Researcher: The target is an XRE family transcriptional regulator from Comamonadaceae: MSAQQELCPICGEGHVTASVQMVEYEYKGHKAELPSHYQQCDTCTSDFAGMAESKLNKRIVMAFRKQVDGLLTGDEITALRKQYQLTQAQAAKLFGGGPVAFSKYENDDVAQSEAMDTLLRLVRRSPAAFCALVEEKGLQAEIAKPQAPLRSMSKVVSITAVRSEVGSPDPSYNPREFRRHSFSHGAVLCLQ

The starting design is a 64-residue minibinder: QIISTREIEYQGNPVTLYTIYIDEDGNEYILGYYYDEDDNDYEAMLFRRRKKKNKPFIFNFDDI

How does it sit?

Modeller: Every structure and binding effect here is a computed prediction, presumably a reasonable guess, but not a measurement. The binder's fourth strand pairs with a target strand, Leu46 and Arg48 making backbone hydrogen bonds to target Ala49 and Asp47. Binder Tyr10, Tyr34, Met45 and Phe47 cover a hydrophobic patch formed by target Pro9, Ile10, Phe48 and Met51. Salt bridges link binder Arg48 and Arg50 to target Asp47, and binder Asp36 to target Lys55.

Researcher: Taking that as the incumbent, what does the mutation R49K do in its fourth strand?

Modeller: It is predicted to be tolerated, and the incumbent stays. Lysine rests against target Ile10 as arginine does, plausibly because both have long aliphatic stems. Binder Arg50 adds a backbone hydrogen bond to target Ser46.

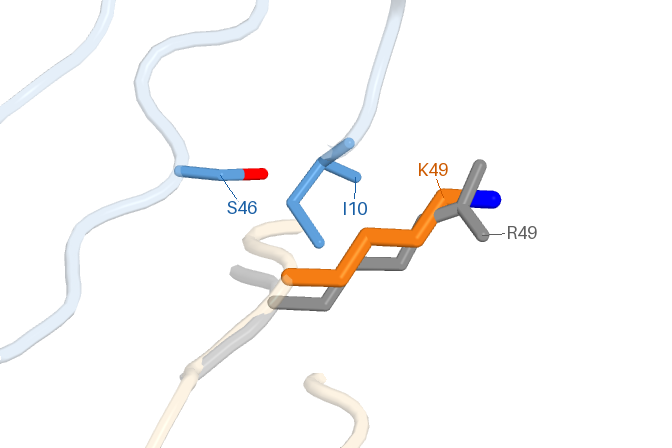
R49K, with the old side chain gray, the new one orange, and target Ile10 and Ser46 blue. Only one of the repeated predictions is pictured each time, with dashes for its possible hydrogen bonds; the text counts only contacts that most of the models share.

Researcher: And R6Y, in the first strand?

Modeller: That variant ranks lower. Binder Arg6 lies against target Ile10 and hydrogen-bonds to its backbone. With tyrosine, the binder cannot be placed reliably, so its new contacts are unknown.

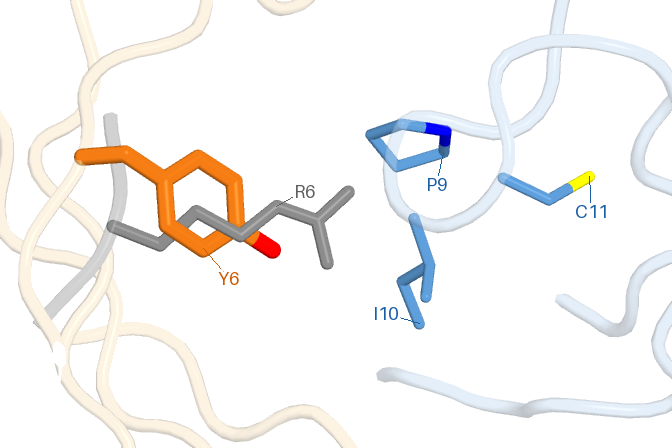
R6Y beside target Pro9, Ile10 and Cys11.

Researcher: What about Y18R, L46Y and R49K together?

Modeller: They rank about level with the incumbent and are not kept. Binder Tyr46 retains the backbone bond to target Ala49, and its larger ring reaches target Ser54 and Lys58. Binder Lys49 still meets target Ile10, while position 18, in the second strand, has no steady partner either way.

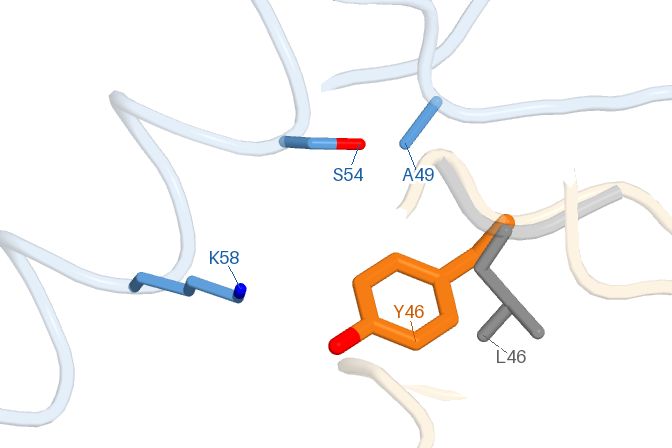
L46Y with target Ala49, Ser54 and Lys58.

Researcher: R6I with A44L?

Modeller: The pair is predicted to be damaging, and the binding geometry becomes uncertain. Isoleucine cannot supply arginine's side-chain hydrogen bond to target Ile10. However, leucine also adds bulk in the fourth strand, where binder Ala44 grazes target Ser54, so either mutation could be responsible.

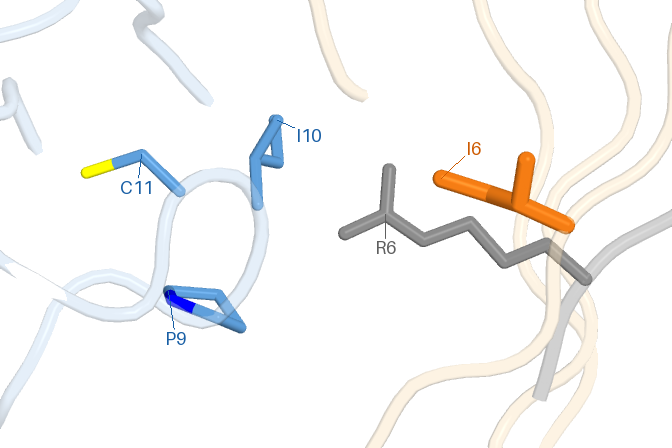
R6I near target Pro9, Ile10 and Cys11.

Researcher: What of K53P and I58P, in the tail after the fourth strand?

Modeller: The modelled interface improves, and this becomes the incumbent. Neither old residue holds the target, and of the prolines only Pro58 brushes it, at target Ser36. Yet binder Pro56 now meets target Val23, and binder Phe57 meets target Tyr38 and Asp47, although the bridge to target Lys55 goes. Proline restricts the backbone, so a stiffer tail may present those neighbours better.

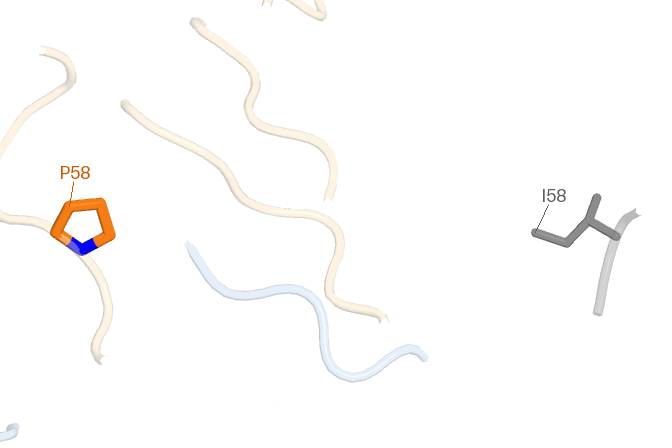
I58P, with the old binder laid onto the new pose.

Researcher: How do F47N and F59Q fare?

Modeller: They rank lower, and the binder sits differently. Binder Phe47 covers target Ile10 and Phe48, whereas asparagine only skims target Val23. Binder Phe59 lies across a surface including target Val23, Tyr25, Leu34 and Val61, which glutamine leaves. Polar amides probably suit these hydrophobic surfaces poorly, though the two effects cannot be separated.

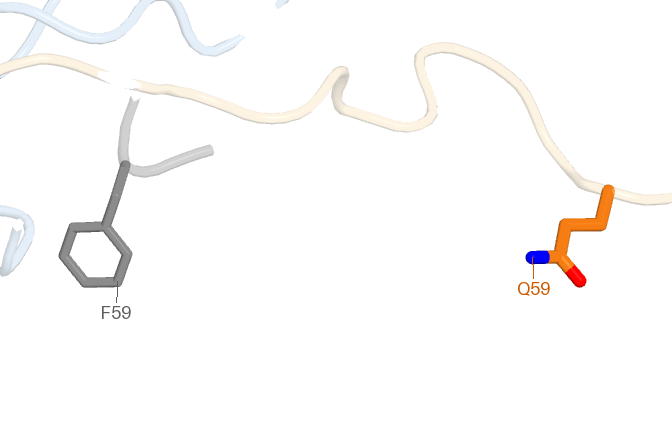
F59Q, with the old binder superimposed on the new pose.

Researcher: And Y21A, R49K and F59P?

Modeller: This combination is predicted to be advantageous and is carried forward. Binder Pro59 covers less than phenylalanine but keeps nonpolar contact with target Val23 and Val61. Binder Lys49 settles against target Ile10, which the incumbent's arginine only grazes, and second-strand position 21 stays out of contact. Binder Asp36 and Asp62 gain bridges to target Lys55 and Arg65. No single mutation can take the credit.

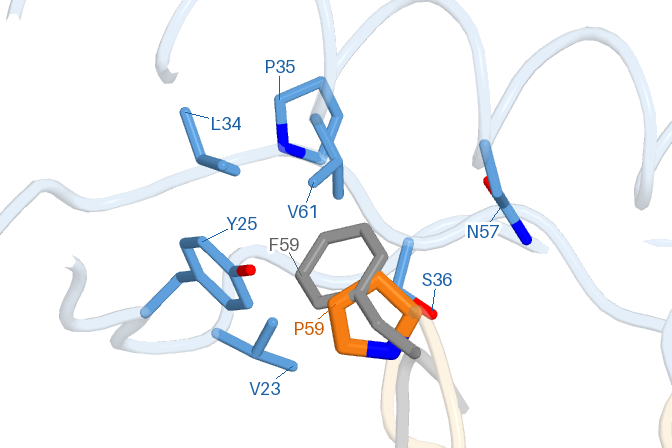
F59P among target Val23, Tyr25, Leu34, Pro35, Ser36, Asn57 and Val61.

Researcher: What happens with Q11N, P56I and P58A?

Modeller: The modelled interface deteriorates sharply, and the pose shifts. The shorter amide at binder loop position 11 loses a hydrogen bond to target Glu6, and binder Ile56 loses proline's contact with target Gln21 and Val23. Binder Ala58 reaches target Gln21 and Tyr38, but binder Phe57 releases target Ser36 and Tyr38, suggesting a displaced tail.

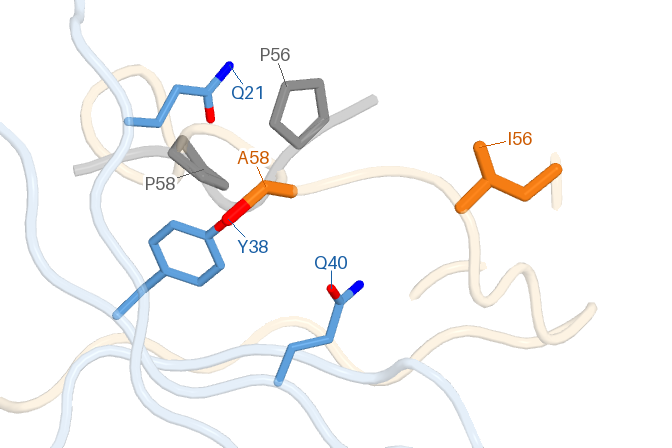
P56I and P58A with target Gln21, Tyr38 and Gln40, the old binder laid onto the new pose.

Researcher: D39Q, K49L and N60F?

Modeller: That variant ranks far lower. Binder Gln39, in a loop, gains a hydrogen bond to target Asp109, and binder Leu49 keeps target Ile10. Binder Phe60 presses against target Val61, which asparagine only brushes. The cost may lie elsewhere: binder Arg6 loses its hydrogen bond to target Ile10, and binder Asp62 its bridge to target Arg65.

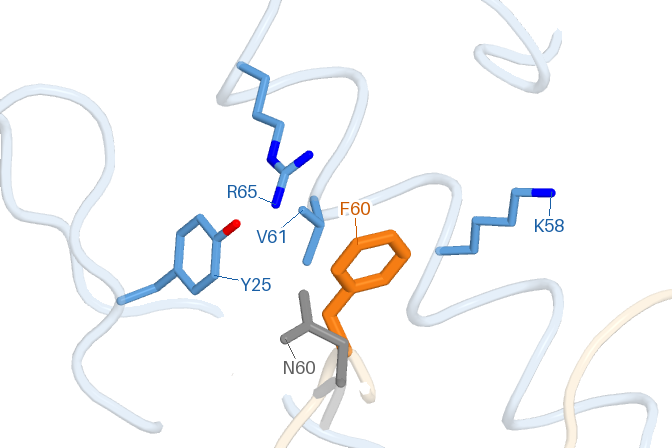
N60F with target Tyr25, Lys58, Val61 and Arg65.

Researcher: What about L46Y with D63N?

Modeller: It ranks higher and becomes the incumbent. Binder Tyr46 preserves the strand pairing with target Ala49. In the tail, binder Asn63 hydrogen-bonds to the backbone of target Glu26, where aspartate makes no steady contact. A neutral amide may sit more comfortably beside that acidic residue, but neither mutation is tested alone.

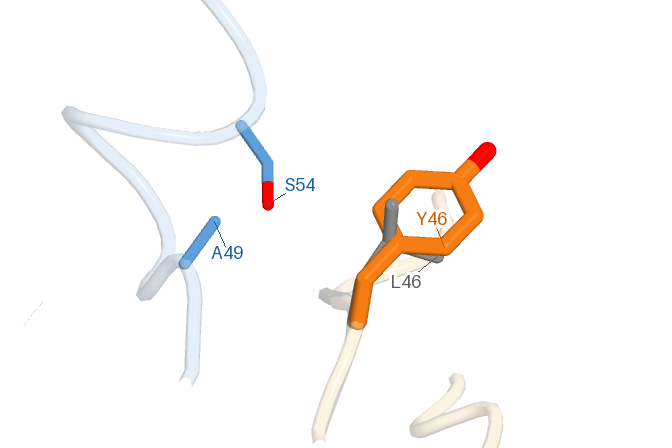
L46Y beside target Ala49 and Ser54.

Researcher: And P56H with F57H?

Modeller: These are predicted to be severely damaging. Binder Pro56 lies against target Gln21 and Val23, while binder Phe57 contacts target Tyr38, Asp47, Phe48 and Ala49 and makes a backbone bond to target Ser36. Neither histidine holds the target, and the pose shifts. The more polar rings seem poor substitutes here.

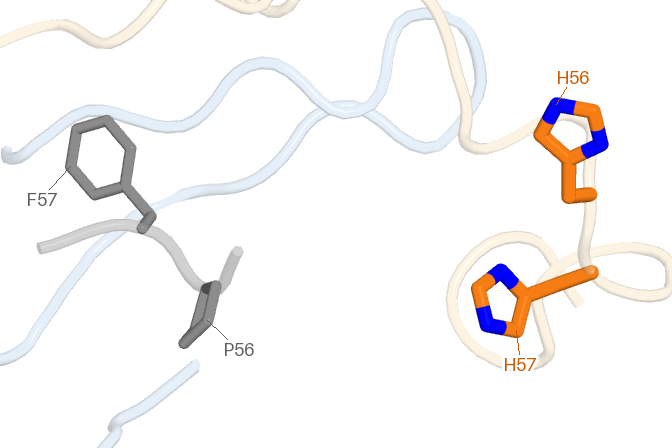
P56H and F57H, with the old binder overlaid on the new pose.

Researcher: D41E, in the fourth strand?

Modeller: The ranking is essentially unchanged, so the incumbent stays. Neither acid engages the target steadily, which may be why the extra length matters little.

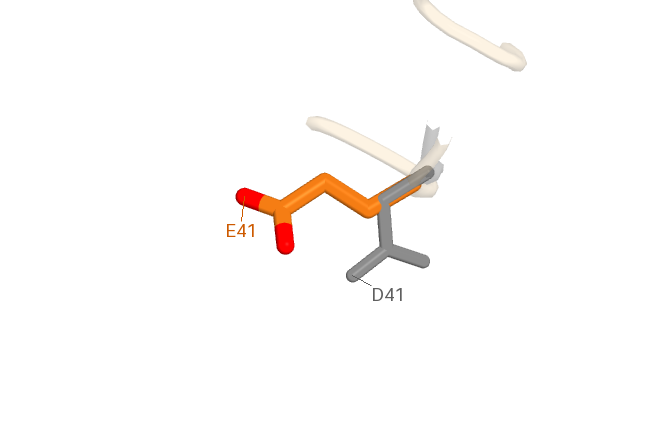
D41E on the binder.

Researcher: How about N13V, Y18H and N60D?

Modeller: The modelled interface deteriorates greatly. In the binder's second strand, Val13 keeps asparagine's contact with target Met51, and position 18 remains unengaged. Binder Asp60 loses asparagine's light touch on target Tyr25 and Val61. Binder Pro56 also leaves target Gln21 and Val23, so a loosened tail may contribute.

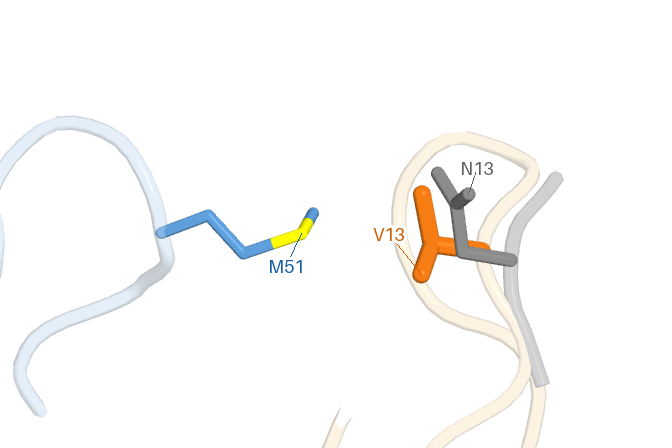
N13V next to target Met51.

Researcher: And N60D with E43G?

Modeller: That pair is predicted to be tolerated but is not kept. Here binder Asp60 hydrogen-bonds to target Tyr25 and bridges to target Arg65. Glycine in the fourth strand removes binder Glu43's bridge to target Lys58, and binder Asp62 loses its bond to target Tyr25. Gains and losses may cancel.

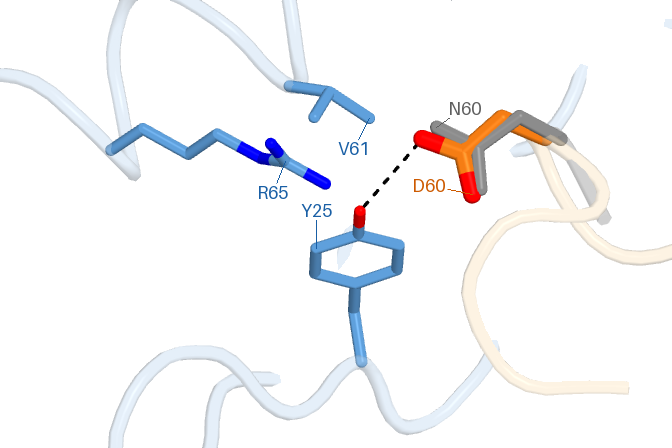
N60D with target Tyr25, Val61 and Arg65.

Researcher: What do D39E, R48K and F57M do?

Modeller: They rank far lower. Binder Glu39, previously an uninvolved aspartate, brings negative charge close to target Asp109. Binder Lys48 keeps the backbone bond to target Asp47 but loses arginine's salt bridge. Binder Met57 merely grazes that residue, giving up the aromatic ring's broad contact. Each could contribute.

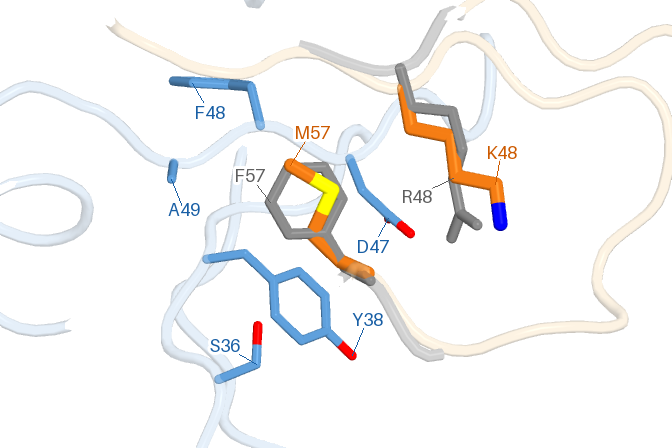
F57M and R48K with target Ser36, Tyr38, Asp47, Phe48 and Ala49.

Researcher: D41E together with N60D?

Modeller: This is predicted to be strongly damaging. Neither new residue holds the target, binder Tyr10 leaves target Gly50 and Met51, and binder Pro56 leaves target Gln21. Since D41E alone is tolerated, suspicion falls on N60D or the combination. Aspartate there may be acceptable only when it finds partners, as it does alongside E43G.

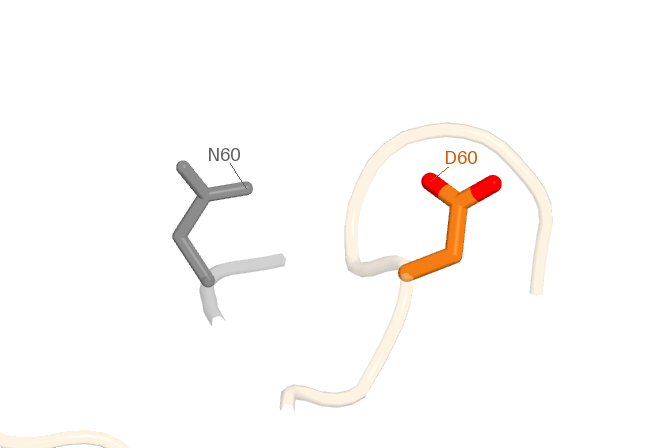
N60D, with the old binder laid onto the new pose.

Researcher: And L31K, in the third strand?

Modeller: The modelled interface improves, and the mutation is kept. Neither leucine nor lysine steadily touches the target, so direct contacts do not explain it. Elsewhere, binder Asp38 gains a bridge to target Lys55 and binder Ala44 a backbone bond to target Ser54, while a contact with target Glu6 and a hydrogen bond to target Tyr25 lapse.

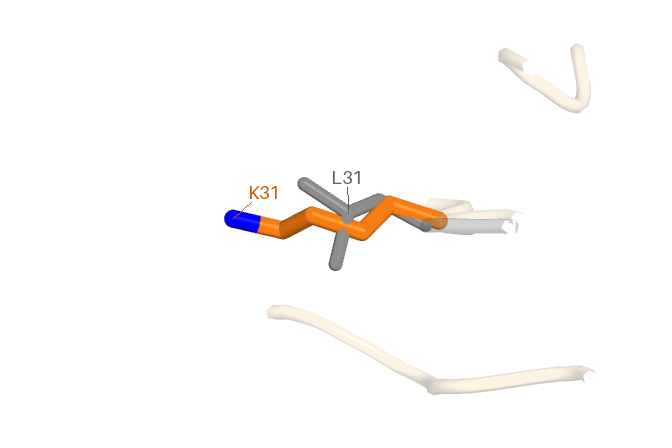
L31K on the binder.

Researcher: Which design is best overall?

Modeller: That last variant, which ranks far higher than the start and has a confidently predicted interface. It carries Y21A, L31K, L46Y, R49K, K53P, I58P, F59P and D63N: QIISTREIEYQGNPVTLYTIAIDEDGNEYIKGYYYDEDDNDYEAMYFRKRKKPNKPFPPNFDNI

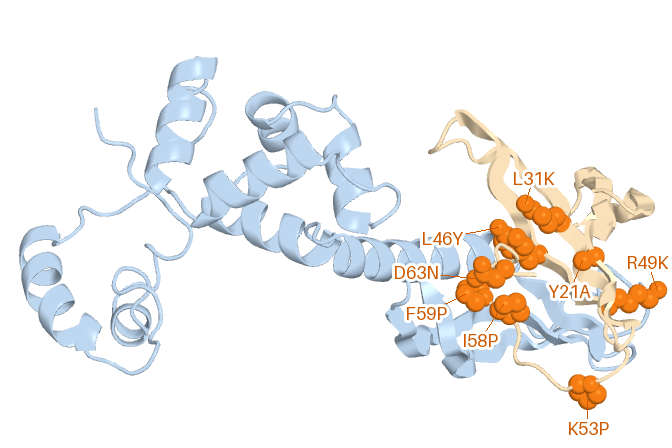
The final complex, with the target pale blue, the binder pale orange, and side chains that differ from the start as orange spheres.

Researcher: What does this target want from a binder?

Modeller: The predictions favor strand pairing through binder positions 46 and 48, with bulky hydrophobic or aromatic residues at 10, 34, 45 and 47 covering the patch around target Ile10, Phe48 and Met51. They favor binder Arg6 against the backbone of target Ile10, arginines at 48 and 50 facing target Asp47, and acids facing target Lys55, Lys58 and Arg65.

They also favor a proline-rich binder tail, with Pro56, Phe57 and Pro59 spanning the surface around target Val23, Tyr38 and Val61. The changes to avoid, mostly inferred from combined mutations, are replacing binder Arg6 or Pro56, putting polar side chains at 47 or 59, losing the phenyl ring at 57, leaving an unpartnered acid at 60, and bringing negative charge close to target Asp109.